Ranking helical minibinder variants against a PTS EIIA domain

A surface that mixes greasy side chains with charges of both signs poses an awkward problem: a binder has to cover the nonpolar parts without burying any charge that lacks a partner. That is the situation at this site on a PTS EIIA type-2 domain-containing protein from Xanthomonadaceae. The binder is a helical miniprotein of 66 residues.

Target sequence: MSLSDLLWADRIVMLVAPGSRDVVLDSAARLLAGSSPTTTPLLGRALRERERLGSTGIGRGVAIPHARSGAFHEPRAAFLRLSTPIDFGAADGEPVDLVFAMCVPEHLVEQHLQFLSGLVERFSDAGFRDALRGAHDRHALQALLLDDVAPTTAAGA

Starting binder: SRRARIIKKIKQVEDWIARILKKLKKKKKQLREKGKSEEEVNIYDNLFEEVLKDLKKELKELKDML

The predicted pose of the binder on its target:
Amino acid sequence: MSLSDLLWADRIVMLVAPGSRDVVLDSAARLLAGSSPTTTPLLGRALRERERLGSTGIGRGVAIPHARSGAFHEPRAAFLRLSTPIDFGAADGEPVDLVFAMCVPEHLVEQHLQFLSGLVERFSDAGFRDALRGAHDRHALQALLLDDVAPTTAAGA
Amino acid sequence: SRRARIIKKIKQVEDWIARILKKLKKKKKQLREKGKSEEEVNIYDNLFEEVLKDLKKELKELKDML
Repeated sequence: MSLSDLLWADRIVMLVAPGSRDVVLDSAARLLAGSSPTTTPLLGRALRERERLGSTGIGRGVAIPHARSGAFHEPRAAFLRLSTPIDFGAADGEPVDLVFAMCVPEHLVEQHLQFLSGLVERFSDAGFRDALRGAHDRHALQALLLDDVAPTTAAGA
Repeated sequence: SRRARIIKKIKQVEDWIARILKKLKKKKKQLREKGKSEEEVNIYDNLFEEVLKDLKKELKELKDML
């Protein structure tokens, strides 16, 4: 799976000093909804409510906040690197600085699961996490995420 | 008919739940074969639990409409 299937450059940001998990989730909602004044607050609520029911922290400083929503006809994602790690309640106790947020239409259940499984697998790679943390600016971060080619997969460029 | 559409939707949701459980079981088996810890395996349980909970709630609501 390529991350560019879900993710566009304008939804990749470096978020400075978020004060809380809710601030991170609301920032993700603004990116996912394109700052729509009607959709953004609905999606922010959905992400916060989902997170309250079960942490989306997958360990090693990574979280995958997600929600099913009737506001969209296609899956969307946003990526946020946090300058200050935030507690997401991950099972390994590590605070989160890499956030991959996703919203999926309610009827695309099978796609939703395929994306979640692929994201967990991709972010399980320590080299990928290290590269994302080492990116010096937004452009470098965008290049890593949008040109993502698994280094050990066959037939690379 | 309305009743036929509800029954068709019930079967669709049941099918989705069955496929999710099968994919989860397969993925957990793959992770254990790679030597991952039970904490790493349980991440998938946590991520999918809320989707499964929502689908089971929808299924109950559909069955109550009959």

Nothing here is measured: the structures are computed, and every effect on binding is a prediction model's judgment of the interface. Each round alters the best design so far, called the parent, and is compared with it.

Round 1. The swaps are K to N at position 23, in helix 1, and Y to S at position 44, in helix 2. The starting binder cannot be placed reliably on the target, so its contacts are unknown. The pair ranks worse and is dropped. Its placement is also uncertain, and either swap could be responsible.

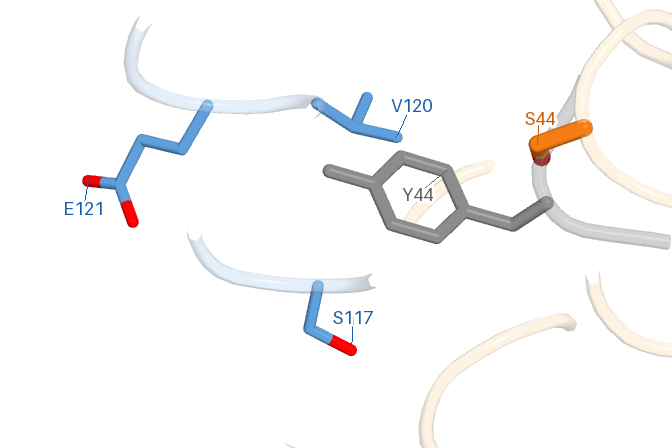
The Y to S swap at binder position 44, old side chain in gray and new in orange, with target S117, V120 and E121 in blue. The close-ups each come from a single predicted structure, whose polar contacts are dashed; the description keeps to bonds found in a majority of the models.

Round 2. I to V at position 43 trims one carbon from a helix 2 residue with no known partners. The prediction is essentially unchanged, and the parent stays. The variant has no dependable binding geometry either.

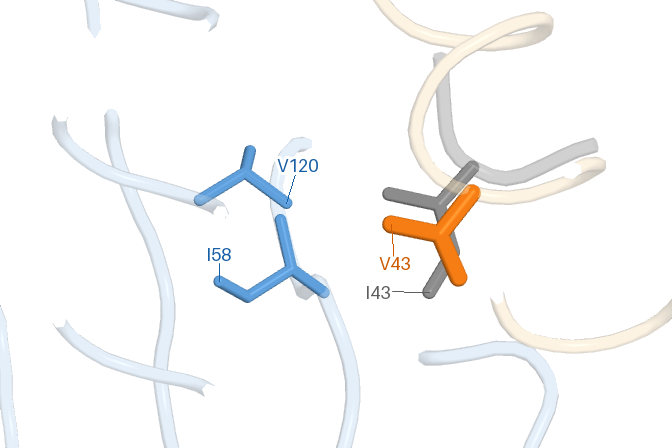
I to V at binder position 43, with target I58 and V120.

Round 3. K to Y at position 27 puts an aromatic ring in place of a helix 1 lysine whose contacts are unknown. Predicted affinity is about level, so the swap is not kept. How the binder docks remains unresolved.

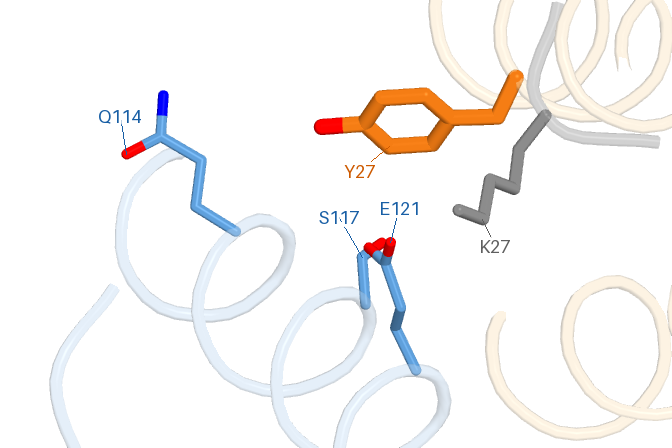
K to Y at binder position 27, with target Q114, S117 and E121.

Round 4. K to E at position 23 reverses a charge on helix 1 of the same parent. It ranks about the same and is set aside. The glutamate finds no consistent partner on the target.

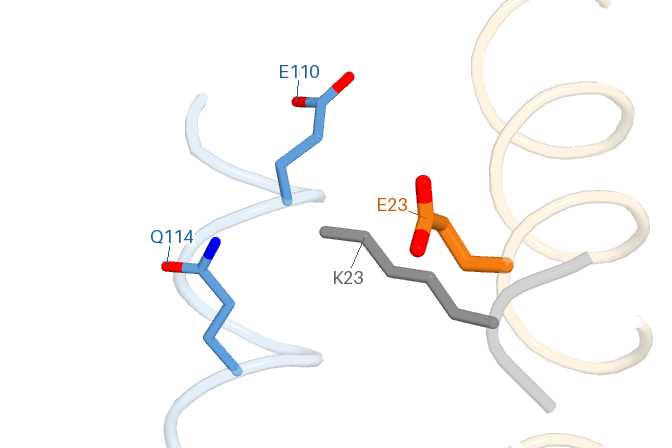
K to E at binder position 23, with target E110 and Q114.

Round 5. Helix 2 takes two swaps, E to H at position 50 and L to P at position 55, with no parent contacts to go on. The calculation disfavors the pair, and no clear docking emerges. Proline lacks the backbone NH that a helix needs, which makes it a plausible culprit, but it is not tested alone.

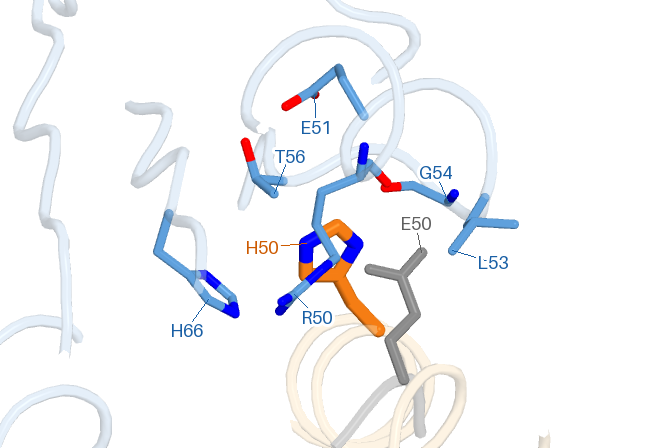
E to H at binder position 50, with target residues including R50, L53, T56 and H66.

Round 6. I to R at position 20 and L to P at position 47 replace a hydrophobic residue in each helix of the starting design. This is a poorer predicted binder, again without a trustworthy placement, and it is discarded. A charge in a nonpolar spot, a disrupted helix or both could account for that.

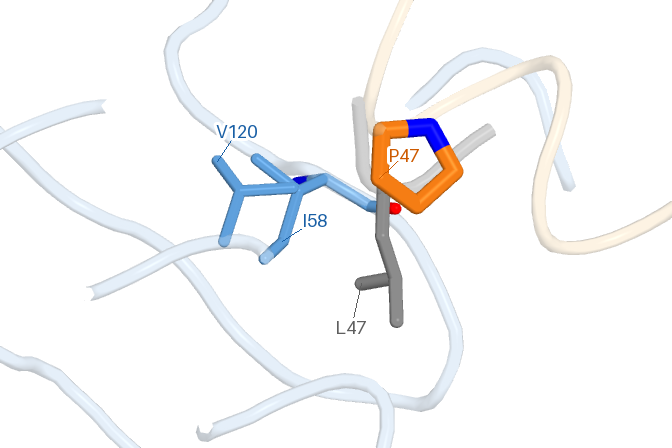
L to P at binder position 47, with the old binder laid onto the new pose and target I58 and V120 drawn.

Round 7. R to Y at position 19 and D to Y at position 54 exchange a charged residue in each helix for tyrosine. Neither original has assignable contacts. The variant comes out behind in the prediction, so the parent stands. The modelled complex is too uncertain to say why.

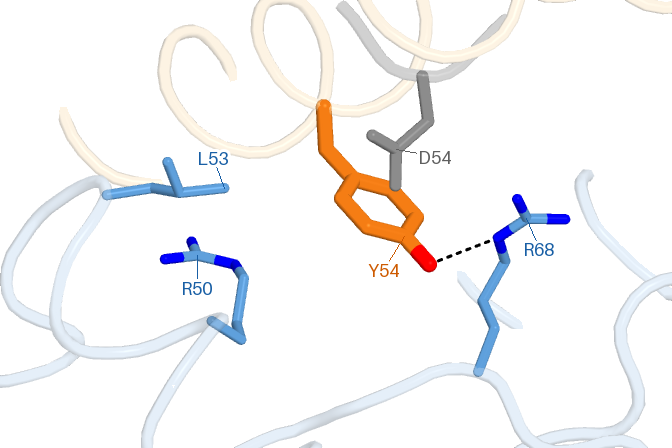
D to Y at binder position 54, with target R50, L53 and R68.

Round 8. L to S at position 47 puts a small polar residue in place of a helix 2 leucine whose partners are undefined. Predicted affinity is lower, and leucine stays. There is no reliable geometry to inspect, but this single swap suggests that leucine's nonpolar bulk or its preference for helices matters.

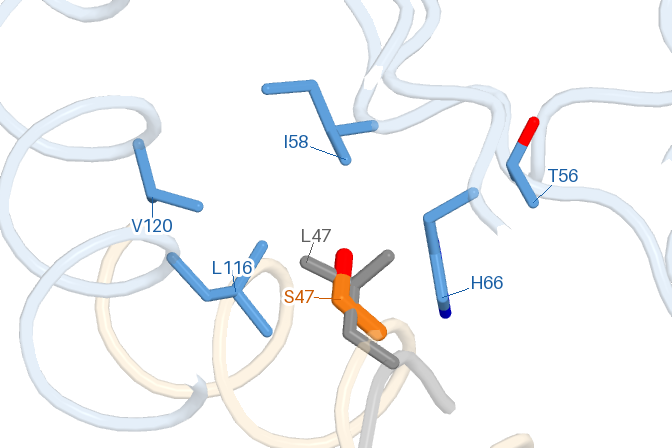
L to S at binder position 47, with target T56, I58, H66, L116 and V120.

Round 9. E to G at position 50 removes an acidic side chain, also without known contacts, from helix 2. The design ranks far better and becomes the parent. It now docks in a defined way, with G50 just grazing target R50 and L53. Glycine usually costs helix stability, so the likely compensation is room: without a side chain here, the helix can lie close to the target.

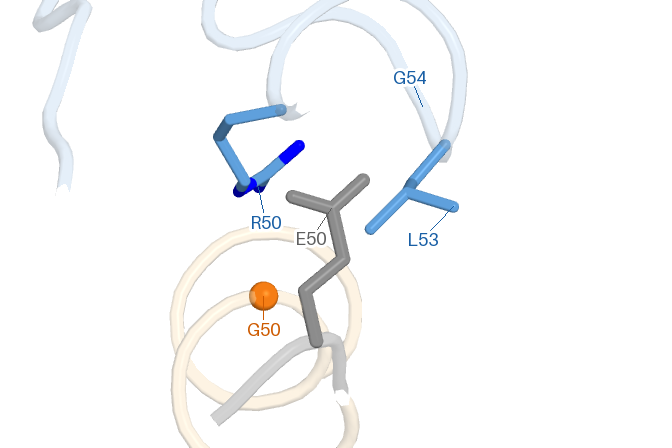
E to G at binder position 50, with target R50, L53 and G54.

Round 10. The swap is L to F at position 47, where leucine rests against target T56 and H66 and makes a backbone hydrogen bond to that histidine. Phenylalanine is disfavored by the calculation and is not kept. The ring reaches target T56, I58, I64, H66, L116 and V120, but the hydrogen bond goes, binder I20 loses target V109, and binder Y44 loses target S117. The larger group may fill its own pocket at the expense of the fit elsewhere.

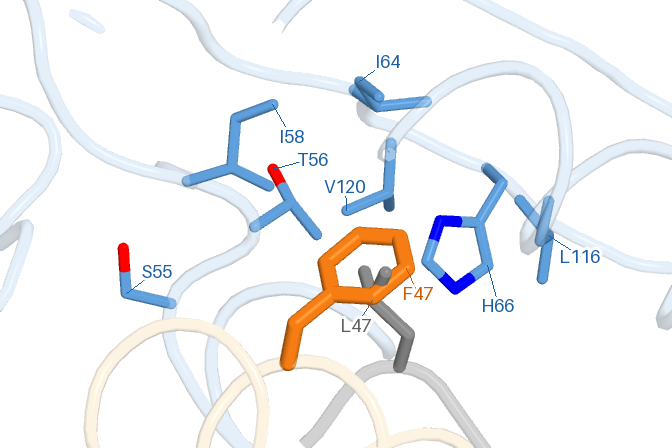
L to F at binder position 47, with target residues including T56, I58, I64, H66, L116 and V120.

Round 11. E to I at position 40 changes a residue early in helix 2 that has no stable contact with the target. Predicted affinity is higher, and the swap carries forward. Isoleucine has no stable contact either, so the effect looks indirect. Binder K9 gains a salt bridge to target E106, binder W16 settles against that same glutamate, and binder K23 meets target L113. Some contacts lapse, including a salt bridge from binder K27 to target E121.

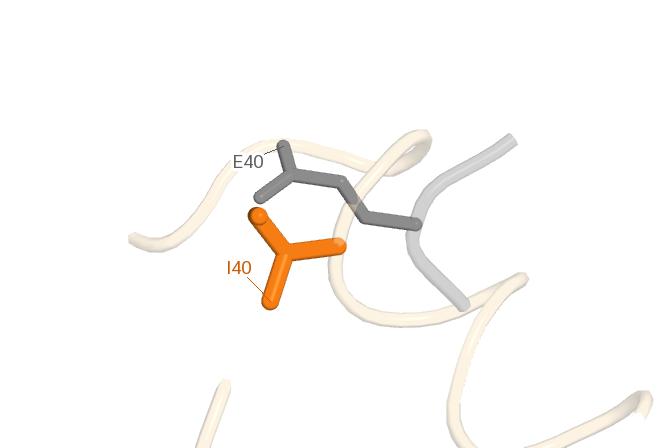
E to I at binder position 40, with no target residue near enough to draw.

Round 12. K to D at position 23 comes with G to T at position 50. In the parent, the lysine pairs with target E110 and lies against target L113, while the glycine skims target R50 and L53. The result is a far poorer predicted binder and is dropped. D23 now puts negative charge beside target E110, T50 presses on target R50, and binder L47 loses target T56. Repulsion and crowding are both reasonable explanations, and this round cannot separate them.

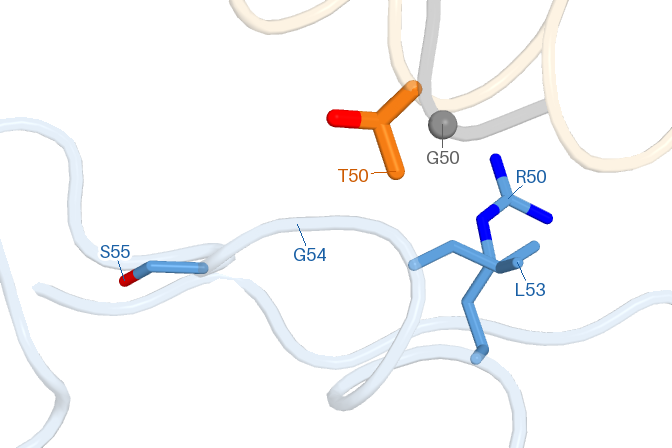
G to T at binder position 50, with target R50, L53, G54 and S55.

Round 13. R to N at position 19 replaces a helix 1 arginine that forms a salt bridge with target E110. The ranking hardly moves, and the parent stays. N19 makes no lasting contact, and binder K9 and W16 let go of target E106, while binder K27 regains target E121. These exposed charge pairs seem able to stand in for one another.

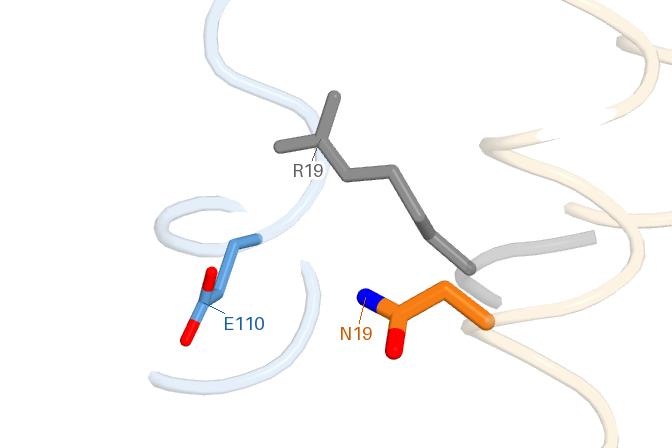
R to N at binder position 19, with target E110.

Round 14. K to H at position 23 alters the lysine that bridges to target E110 and leans on target L113. Histidine comes out ahead in the prediction and joins the parent. The salt bridge is gone, but the ring lies against both target residues, and binder R19 picks up target V109. Packing may count for more here than positive charge.

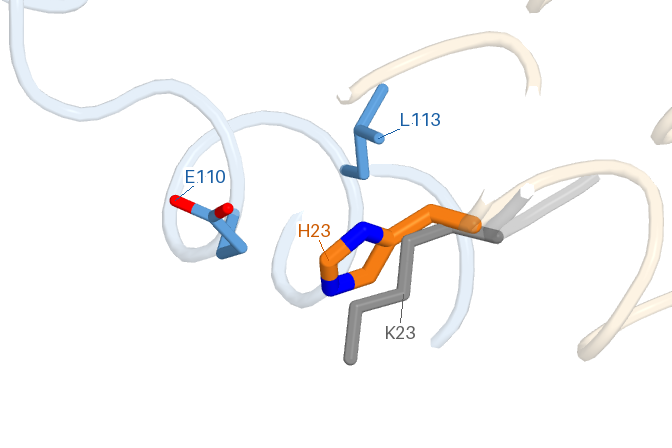
K to H at binder position 23, with target E110 and L113.

Round 15. The swaps are L to N at position 24 and E to Y at position 58. The helix 1 leucine has no regular target partner, while the helix 2 glutamate pairs with target R68 but sits near the like charge of target E106. The variant ranks better, and both swaps are kept. N24 brushes target L113, Y58 lies against target R68, and binder V51 gains contact with target L113. Relief of repulsion or a small shift in helix packing could contribute, but neither swap is isolated.

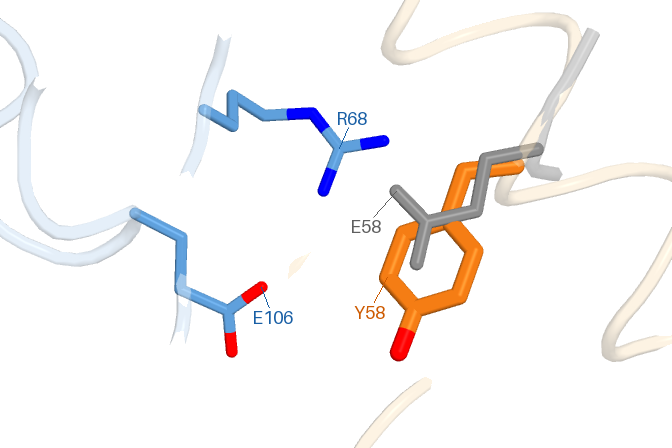
E to Y at binder position 58, with target R68 and E106.

Round 16. L to M at position 47 and F to R at position 48 change neighbors in helix 2. In this parent, the leucine contacts target T56 and I58 and makes a backbone hydrogen bond to target R50, and the phenylalanine covers target L113. Predicted affinity is far lower, so neither is retained. M47 extends to target I64, H66 and L116 but lacks the hydrogen bond, R48 lies on target L113, and binder Y44 loses target V120. A charge on that nonpolar patch is probably costly, though methionine may also disturb the fit.

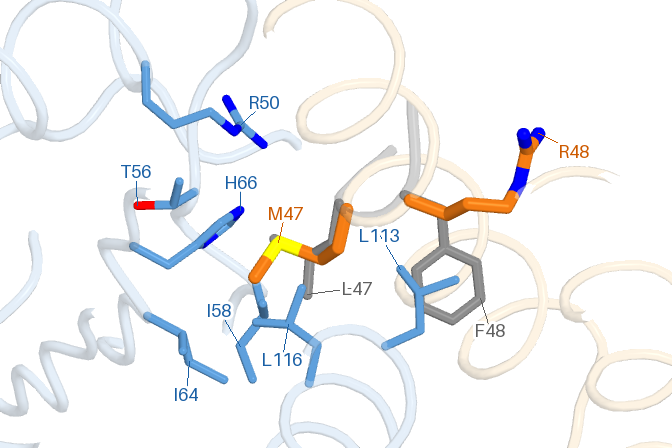
L to M at binder position 47 and F to R at position 48, with target residues including T56, I58, H66, L113 and L116.

Round 17. K to R at position 9 exchanges the helix 1 lysine that pairs with target E106 for another basic residue. The calculation has no real preference, so lysine stays. Arginine makes the same salt bridge, suggesting that either cation serves.

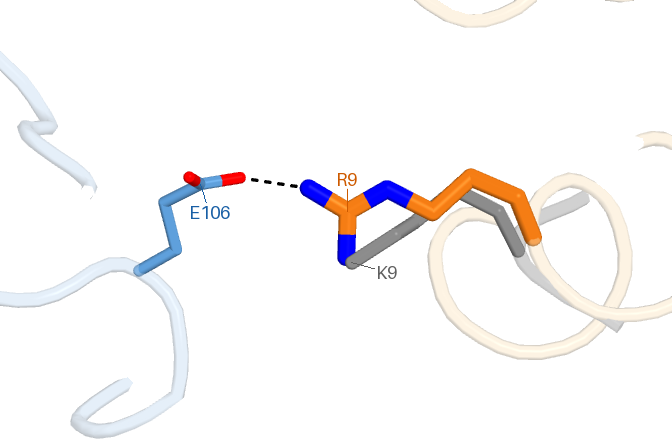
K to R at binder position 9, with target E106.

Round 18. Helix 1 takes H to E at position 23 and K to V at position 27. The histidine rests on target L113, and the lysine only grazes target S117. The pair is favored by the calculation and becomes the parent. E23 lies along target E110 and L113 and hydrogen bonds to target Q114, while V27 adds nonpolar contact with target L113. Binder Q30 also bonds to target Q114, and binder R19 to the backbone of target H107. Glutamate's extra carbon may let it reach a partner that aspartate cannot. Still, it makes no difference in the poorly docked background of round 4, and the credit here belongs to the pair.

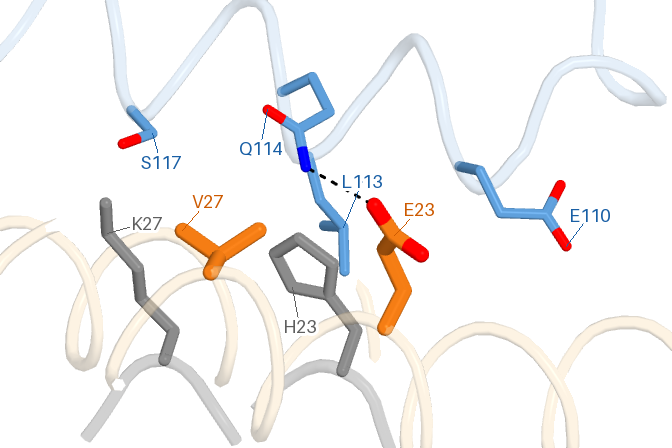
H to E at binder position 23 and K to V at position 27, with target E110, L113, Q114 and S117.

Round 19. Y to E at position 58 restores the starting residue where tyrosine lies against target R68. Predicted affinity is about the same, and the parent keeps tyrosine. E58 again pairs with target R68 while sitting close to target E106, so attraction and repulsion may offset each other. This hints that N24 matters in round 15, although the background has since changed.

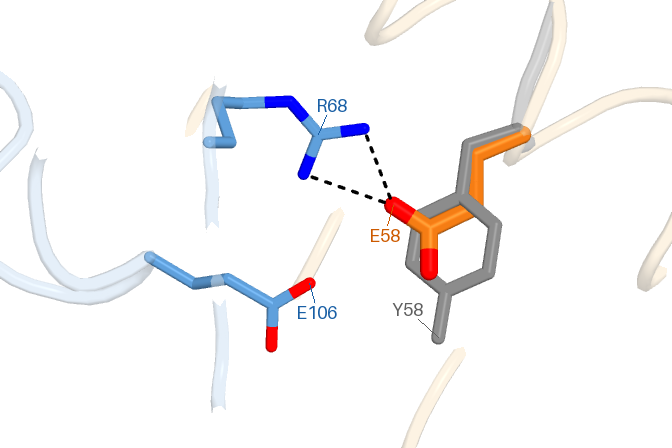
Y to E at binder position 58, with target R68 and E106.

The best design overall is the one from round 18: SRRARIIKKIKQVEDWIARILKENKKVKKQLREKGKSEEIVNIYDNLFEGVLKDLKKYLKELKDML

It ranks far better than the start, and its interface is predicted with confidence. The residues that differ from the starting binder are E23, N24, V27, I40, G50 and Y58.

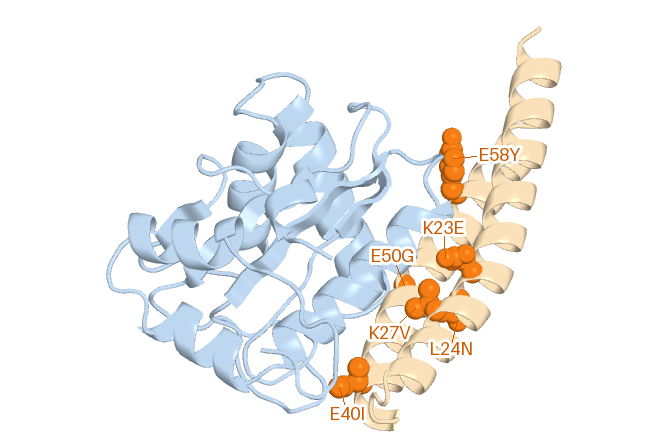
The whole final complex, with the target in pale blue, the binder in pale orange and side chains that differ from the start as orange spheres.

The predictions favor a binder with a closely fitted nonpolar center. Binder L47 sits among target T56, I58, H66 and L116, with a backbone hydrogen bond to target R50, and leucine outranks both serine and phenylalanine there. Binder I43 and Y44 extend the patch across target I58, L116, S117 and V120, while binder I20, V27, F48 and V51 gather around target L113. At binder position 50, glycine gives the largest predicted gain, apparently by staying out of the way. Position 40 does better with isoleucine than glutamate, and in the final model it touches target S124.

Around that center, the favored design mostly offers complementary charges: binder K9, R19, K34, D54 and K57 pair with target E106, E110, E121, R68 and E49, respectively. This rim looks forgiving, since single swaps at binder positions 9, 19 and 58 leave the ranking about level. Position 23 seems to suit a side chain that can lie on target L113, such as histidine, or glutamate alongside V27.

The predictions argue against adding a side chain at binder position 50 or replacing the leucine at 47. With less certainty, because these swaps come only in pairs, they also disfavor proline within helix 2, arginine at nonpolar positions 20 and 48, serine at 44, and a short acid at 23 facing target E110.